Antibody variants against a DUF4351 domain-containing protein from Nocardia

The target sequence: MTVSDTSEADLLPLVDQLGPPAKEAIVTTAERLRAEGEARGEARGKARGRAEALIELLTVKFDSLPTHIIETVHAGTPEQVRTWTARILTATTLDEIFA

The starting antibody Fv: VH: QVQLPESGPRLVKPSETLSLTCSVSGESISNRNSLWTWIRQHPGKGLEWIGNIYGTGLASYSPSLKTRLTISIDTSKNQFYLRLNSATAADTAVYYCARTVFIPTSSGTSYNGERVWGQGTTVTVSS VL: DIVMTQSPLSLPVTPGEPASISCRSSQSVTDSHGYSFVDWYLQKPGQSPQLLIYLGSNRASGVPDRFSGSGSGTYFTLKISRVEAEDVGVYYCMQNYMLPDTFGQGTKVEIK

Predicted starting complex, target first:
């Protein structure tokens, strides 16, 4: 049966405007985290999938991330994570993403 | 008040797995603003970061230990764990768990706040 | 990895006098907003490390105001304005800007 986890579906429309490597990394990460959540049956898998996908996108765009940025993403609400993900296409700095 | 007692076997034989538990009280281990950490201190030497885990289960590992290391979390028990495979004498150390709180700001990002340490547990790797 | 280098490694002190410990990072640990990702810890004999200073200059809860941290970029200083006998132990700086977190070698402070 299909799991109702929509973290991959929530992110894919936003990621379509990125290059192939970022798109593949996000899809692969979301699939792995979804499978881990399904195996454990934990709602944590959905939140982990969204945050981890954003961290991978940020890493592709900005190369390396300060630890406090990684924590900022993990502490973010689902609404915040969606907002930050949408800004990746236009931002030139990390500050513009989290403002 | 957060407390972080470490527990596990104090003697580990070479080639076996070093396994430790950090039992968290006074705070939920799933708090979004907390980061859970293992740090060790070798005899007569300084401190070495081992790795972090977030309440979501995402872990980060020291590059020197990454191939042997697993950090995991069990939110129902309010515990997080260290497993270090293929132990050697070089893994003899005092092992600490710790919690760092992060402080959200109006700029949209969070910054490192205070860190609280457990009391430490000594693990000896010896035949 | 960012290397943290402490100086001095051994610091004999006289109670009542000031003391200073420096820490240099191999690359900047200060962000675009001016926050410096350096902690200072004291490990008293037989105890776990305790946090003194976080984010370069903020005193942790319960830490006396004789302890202060300063610096930015790659150079950081912990100062004790008037050393007390209870201040003996090993002091460590640490950066947590980029993984892996890294510590200085430690500065042993003891009464001379």
């Amino acid at each position: 049966m299909t799991v109702s986890d929509t973290s991959e579906a929530d992110l894919l429309p936003l990621v379509d405007q990125l290059g192939p490597p970022a798109k593949e990394a996000i899809v692969t990460t979301a699939e792995r985290l979804r499978a881990e959540g399904e195996a454990r049956g934990e709602a944590r898998g959905k939140a982990r999938g969204r945050a981890e996908a954003l961290i991978e996108l940020l890493t592709v765009k900005f190369d390396s991330l300060p630890t406090h940025i990684i924590e900022t993403v993990h502490a973010g609400t689902p609404e915040q994570v969606r907002t930050w993900t949408a800004r990746i296409l236009t931002a030139t700095t990390l500050d513009e993403i989290f403002a | 008040q957060v407390q972080l007692p470490e527990s596990g076997p104090r003697l580990v034989k070479p080639s076996e797995t070093l396994s430790l538990t950090c039992s968290v009280s006074g705070e939920s281990i799933s708090n979004r603003n907390s980061l859970w950490t293992w740090i060790r201190q070798h005899p007569g030497k300084g401190l070495e970061w081992i790795g972090n885990i977030y309440g979501t289960g995402l872990a980060s590992y020291s590059p020197s230990l990454k191939t042997r290391l697993t950090i995991s979390i069990d939110t129902s028990k309010n515990q997080f764990y260290l497993r270090l495979n293929s132990a050697t004498a070089a893994d003899t150390a005092v092992y600490y768990c710790a919690r760092t709180v992060f402080i959200p700001t109006s700029s949209g990002t969070s910054y490192n706040g205070e860190r609280v340490w457990g009391q430490g547990t000594t693990v000896t790797v010896s035949s | 990895d960012i290397v943290m280098t402490q100086s001095p490694l051994s610091l004999p002190v006289t109670p009542g006098e000031p003391a200073s410990i420096s820490c240099r990072s191999s690359q900047s640990v200060t962000d675009s907003h001016g926050y410096s990702f350096v902690d200072w810890y004291l490990q008293k004999p037989g105890q776990s490390p305790q946090l003194l200073i976080y984010l370069g200059s903020n005193r942790a809860s319960g830490v006396p105001d004789r302890f202060s941290g300063s610096g930015s970029g790659t150079y950081f200083t912990l100062k004790i304005s008037r050393v007390e006998a209870e201040d003996v132990g090993v002091y460590y700086c640490m950066q947590n800007y980029m993984l892996p977190d890294t510590f200085g070698q430690g500065t042993k402070v003891e009464i001379k």

The site was mostly helical and centred on target residues L65 to G76, with R44, R48, E52, D95 and F98 also involved. VH CDR-H2 lay against target R48 and H74, CDR-H3 covered H68, E71 and T72, and VL CDR-L3 ran along L65 to T67. All structures and outcomes here were computed, and binding was never measured. Numbering is sequential along each chain, and antibody residues are marked VH or VL. Each trial was compared with the reference, the best design up to that point.

Trial 1 combined VH T56->N with VH S107->A and was disfavored by the calculation. Asparagine kept threonine's contact with target R48 and its hydrogen bond to H74, while alanine, like serine, only grazed target F98 and A99. Elsewhere, hydrogen bonds formed to target E71 and T67, and VH Y54 left target I70. These mixed changes did not clearly explain the result.

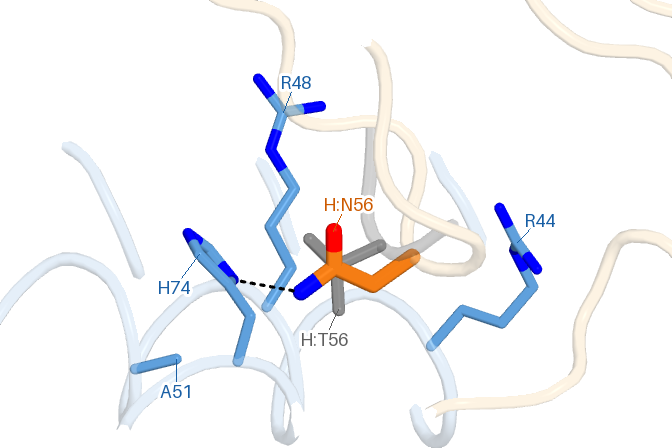
VH T56->N near target R44, R48 and H74, with the old side chain gray, the new one orange and target residues blue. These views use one predicted model apiece and draw its polar contacts as dashes; a bond that most other predictions lack is treated as absent in the text.

In trial 2, VH N33->F with VH Y111->L was predicted to destabilize the complex greatly. The asparagine had brushed target E71 and A75, and the tyrosine had rested on target H68. The variant could not be placed reliably, so neither substitution could be singled out.

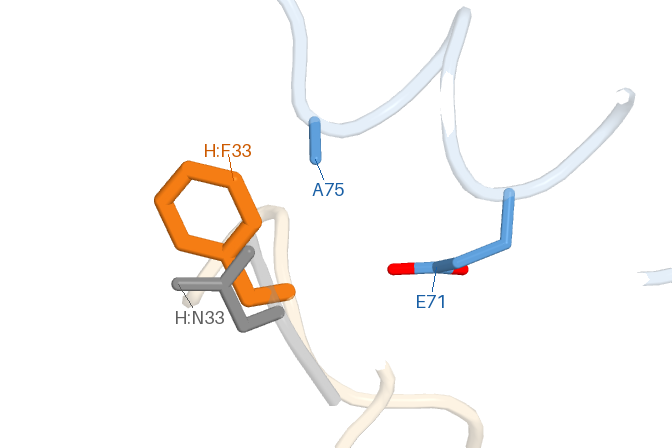
VH N33->F, laid onto the earlier design's pose, beside target E71 and A75.

Trial 3, VH T109->S, was strongly disfavored. This CDR-H3 threonine had nestled among target I69, T72 and F98, and with serine the binding geometry became uncertain. Serine keeps the hydroxyl but lacks the methyl group, which suggested that the methyl mattered for filling this largely nonpolar patch.

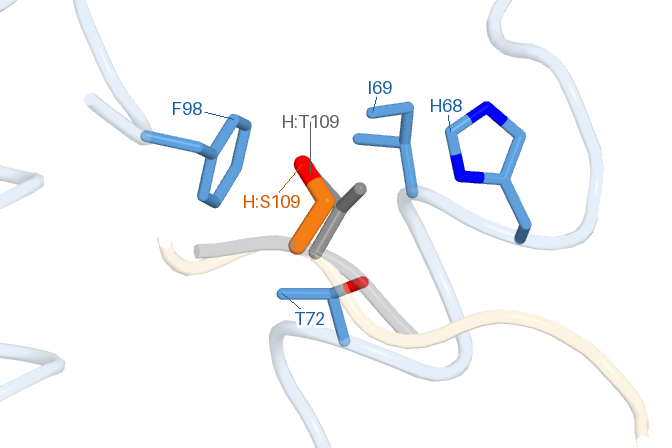
VH T109->S among target H68, I69, T72 and F98.

Trial 4, VH L58->G, was strongly favored and became the reference. The CDR-H2 leucine had pressed against target E52 and H74, which glycine hardly reached. Nearby, VH T56 gained packing against target A47 and H74, and VH F102 reached target A75. Removing the side chain probably let the loop settle closer to the helices.

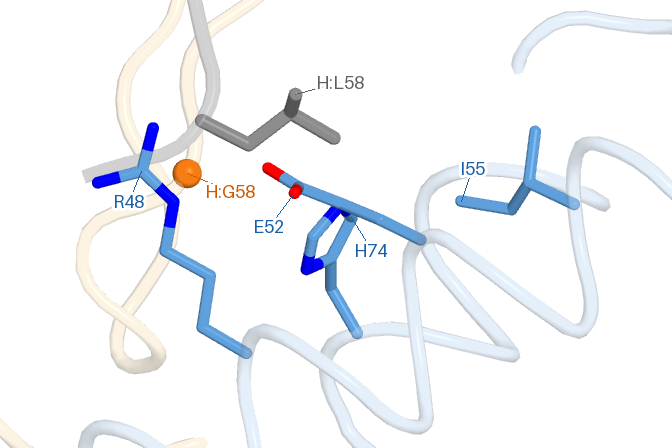
VH L58->G facing target R48, E52, I55 and H74.

Pairing VH T56->I with VL D101->Y in trial 5 left predicted stability about the same. Isoleucine still fitted against target A47, R48 and H74 but, having no hydroxyl, lost the hydrogen bond to H74. The tyrosine made fuller contact with target T67, around which backbone hydrogen bonds were rearranged. Gains and losses may have cancelled, and the reference stayed.

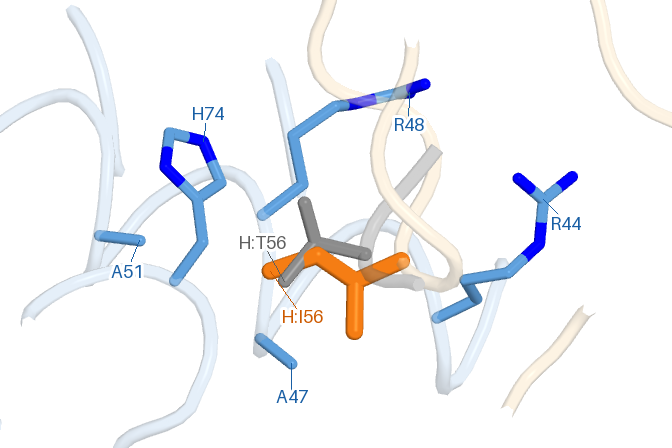
VH T56->I beside target A47, R48 and H74.

Trial 6 introduced VH G57->D and VH G108->Q, and the calculation disfavored the pair heavily. The first glycine had skimmed target R48, and the second target T72, W84 and F98. Either might have needed to stay small or flexible, but there was no dependable model of the complex to show which.

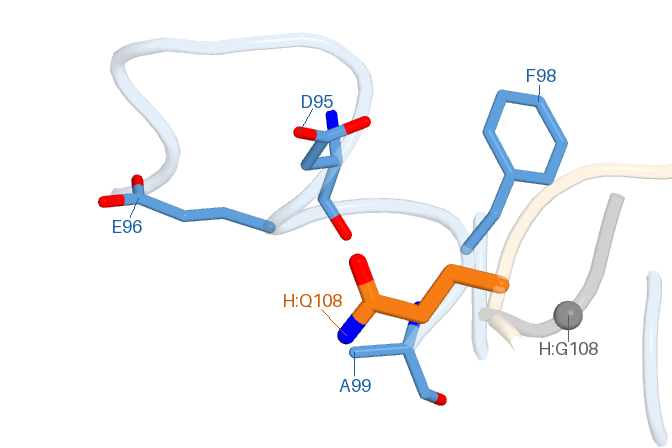
VH G108->Q, laid onto the earlier design's pose, near target D95, F98 and A99.

VH N112->Y, in trial 7, was predicted to destabilize the complex. The CDR-H3 asparagine had hydrogen-bonded to target E71. Tyrosine gave that up, spread across target T67, H68 and E71, and bonded to the T67 backbone. Broader contact was therefore no guarantee of improvement, perhaps because the ring was costly to accommodate.

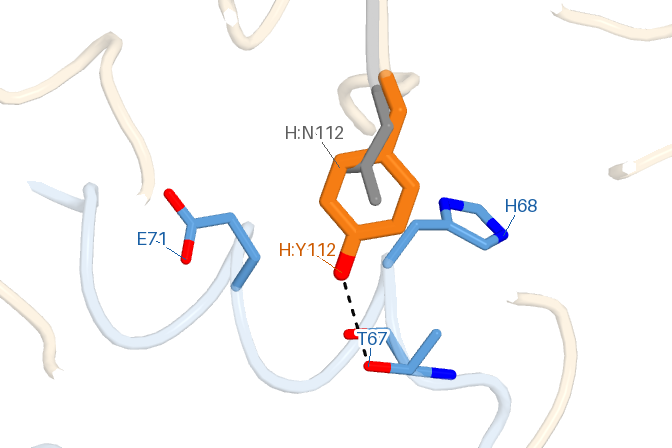
VH N112->Y against target T67, H68 and E71.

Trial 8 made VH G58->D, which was strongly disfavored. Aspartate formed a hydrogen bond to target H74 but brought its negative charge close to target E52, and VH T56 lost its hold on target A47 and H74. Repulsion probably contributed, although the earlier leucine suggested that bulk was also a burden here.

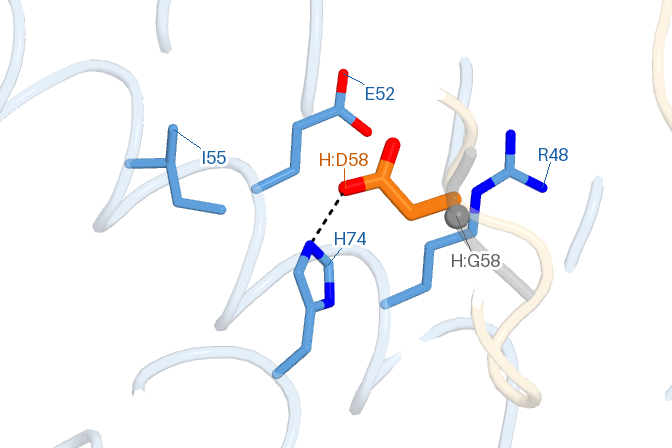
VH G58->D facing target R48, E52 and H74.

The calculation was largely indifferent to trial 9, VH F102->L with VL N96->D, and neither was kept. Leucine retained phenylalanine's contact with target E71 but not with A75, and VH R32 lost its bond to the target A75 backbone. The VL aspartate, like the asparagine before it, scarcely met target T67.

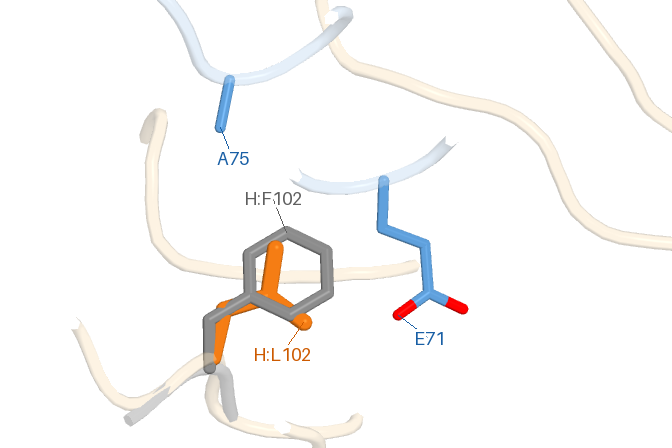
VH F102->L beside target E71 and A75.

For trial 10, VH G57->A with VL D31->N, a large destabilization was predicted. The original residues had made only glancing contact, with target R48 and H68 respectively, and the variant found no convincing placement. Loss of VH G57 was shared with trial 6, but again a second substitution clouded the cause.

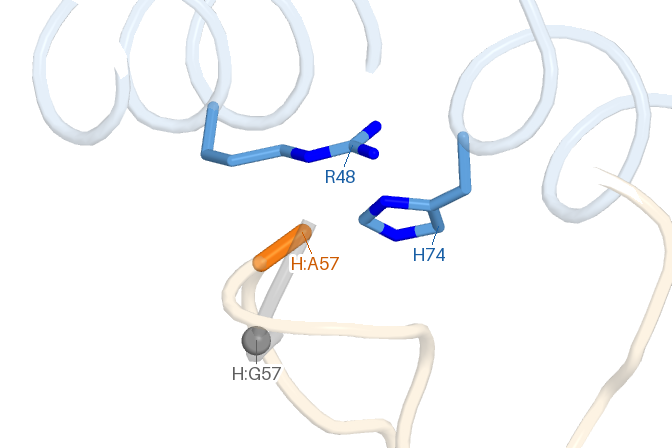
VH G57->A near target R48 and H74.

Trial 11 joined VH R32->L to VH Y111->N and was heavily disfavored. The CDR-H1 arginine had bonded to the target A75 backbone and lain against T77, whereas leucine could only lean on A75. The new asparagine bonded to target E71 instead of covering H68. Around it, VH T109 left target F98, and VH S110 and VH N112 lost hydrogen bonds to target H68 and E71, respectively. Either loop could have been responsible.

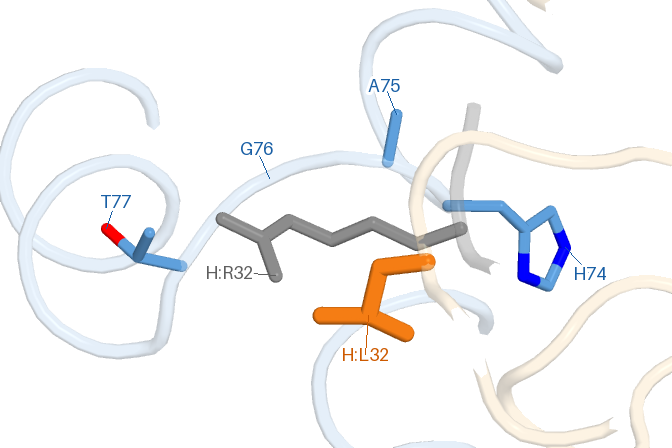
VH R32->L beside target H74, A75, G76 and T77.

In trial 12, VH F102->L with VH N112->P was predicted to stabilize the complex, and both entered the reference. Leucine again kept contact with target E71 and gave up A75, while proline lost the hydrogen bond to E71 and only brushed the target. Contacts alone did not explain the gain. Proline may have stiffened CDR-H3 in a useful shape, but it was never tried alone.

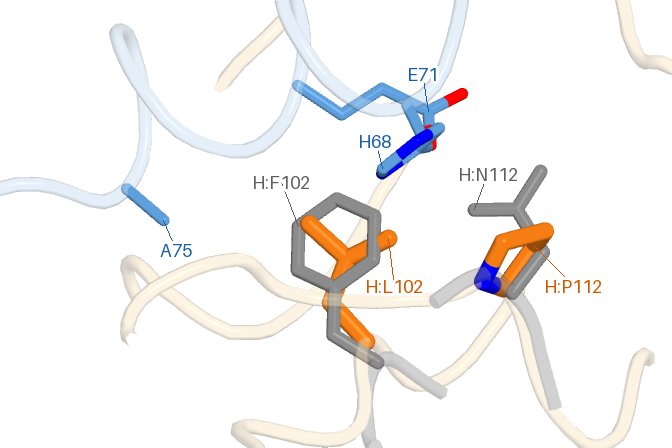
VH F102->L and VH N112->P near target H68, E71 and A75.

Trial 13, VH G57->F, was sharply disfavored by the calculation. Glycine had been in marginal contact with target R48, and the ring merely grazed R48 and H74. This time the substitution stood alone. Together with the aspartate and alanine variants, it suggested that CDR-H2 needed a backbone conformation that glycine adopts most easily.

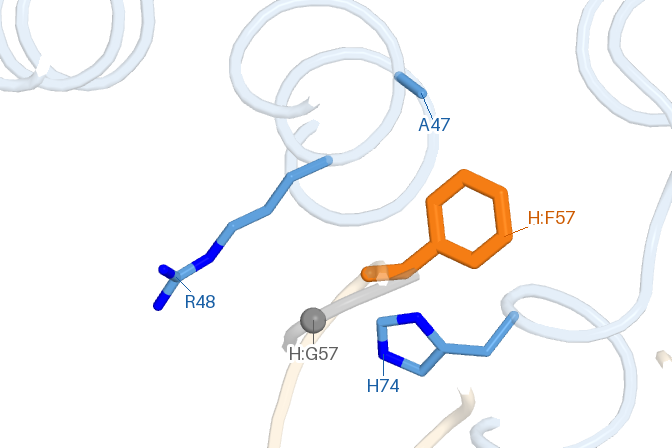
VH G57->F near target A47, R48 and H74.

VH G55->S, in trial 14, made little predicted difference and was not carried forward. Glycine had lacked any steady target contact in that reference, while serine formed a backbone hydrogen bond to target R44. This part of CDR-H2 apparently had room for a small side chain.

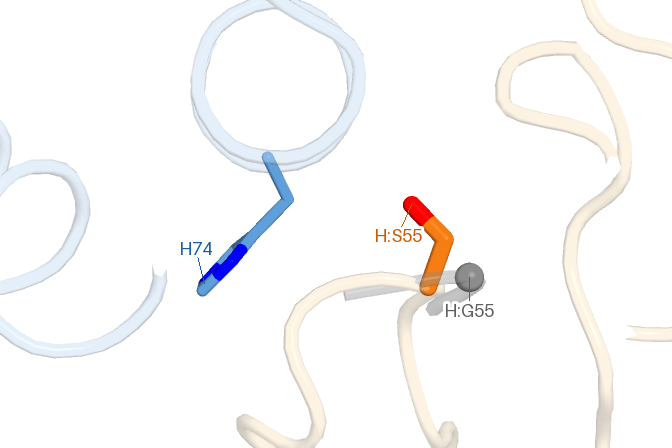
VH G55->S shown with target H74.

Trial 15, VL L99->N, was neither favored nor disfavored, so leucine stayed. Both residues lay against target T67 and made a backbone hydrogen bond to it. Asparagine added a side-chain bond, which may only have repaid the cost of taking its amide out of water.

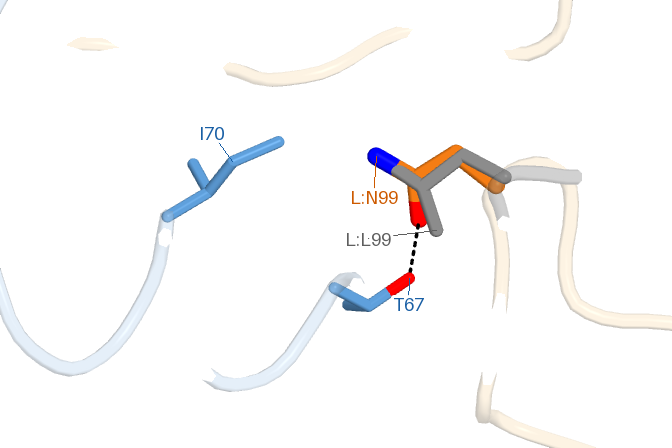
VL L99->N beside target T67 and I70.

With VH Y111->Q in trial 16, computed stability was essentially unchanged, and the reference stood. Tyrosine had rested against target H68, which glutamine hardly touched. The aromatic ring thus seemed dispensable, at least in this background.

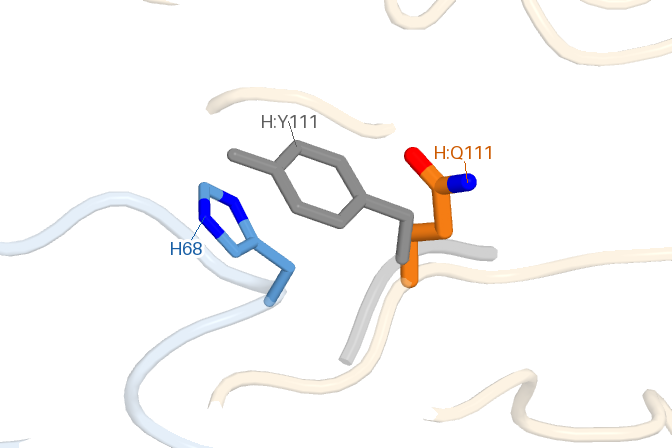
VH Y111->Q beside target H68.

Trial 17 combined VH L35->F with VH Y111->V, was favored by the calculation, and became the reference. Phenylalanine took over leucine's contact with target E71 from CDR-H1, and valine took over tyrosine's contact with target H68. The ring may have covered the glutamate's carbon chain better, or the branched valine may have steadied CDR-H3, but their contributions were not separated.

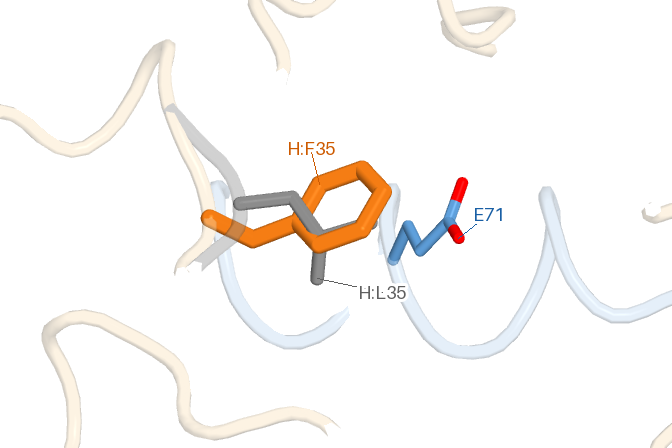
VH L35->F against target E71.

That variant ranked highest in the series and was strongly favored over the start, with a confidently predicted interface. It carried L35->F, L58->G, F102->L, Y111->V and N112->P, all in VH.

Its sequence: VH: QVQLPESGPRLVKPSETLSLTCSVSGESISNRNSFWTWIRQHPGKGLEWIGNIYGTGGASYSPSLKTRLTISIDTSKNQFYLRLNSATAADTAVYYCARTVLIPTSSGTSVPGERVWGQGTTVTVSS VL: DIVMTQSPLSLPVTPGEPASISCRSSQSVTDSHGYSFVDWYLQKPGQSPQLLIYLGSNRASGVPDRFSGSGSGTYFTLKISRVEAEDVGVYYCMQNYMLPDTFGQGTKVEIK

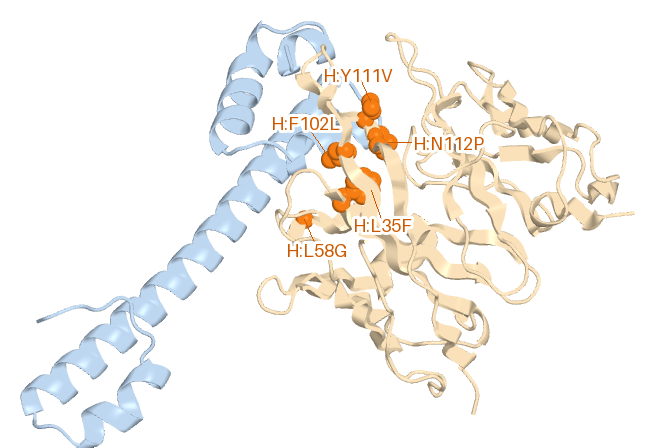
The whole final complex, with the target pale blue, the binder pale orange and side chains that differ from the start as orange spheres.

So what did the predictions favor against this target? In CDR-H2, they favored a close approach to target A47, R48 and H74, with glycine at VH 57 and 58 and a branched threonine or isoleucine at VH 56. In CDR-H3, they favored threonine at VH 109 against target F98, next to the backbone hydrogen bonds from VH S110 to target H68 and T72. The best design surrounded target E71 with the aromatic and nonpolar VH F35, Y54 and L102, and covered target H68 with VH V111 and VL F37, with VH P112 nearby. VH R32 offered a hydrogen bond to the target backbone at G76, while VL Y97, M98 and L99 held target T67 through backbone bonds.

The predictions argued against any side chain tried at VH 57, bulk or negative charge at VH 58 near target E52, trimming VH T109 to serine, and tyrosine at VH 112. Overall, a close fit of the loops appeared to count for more than added hydrogen bonds.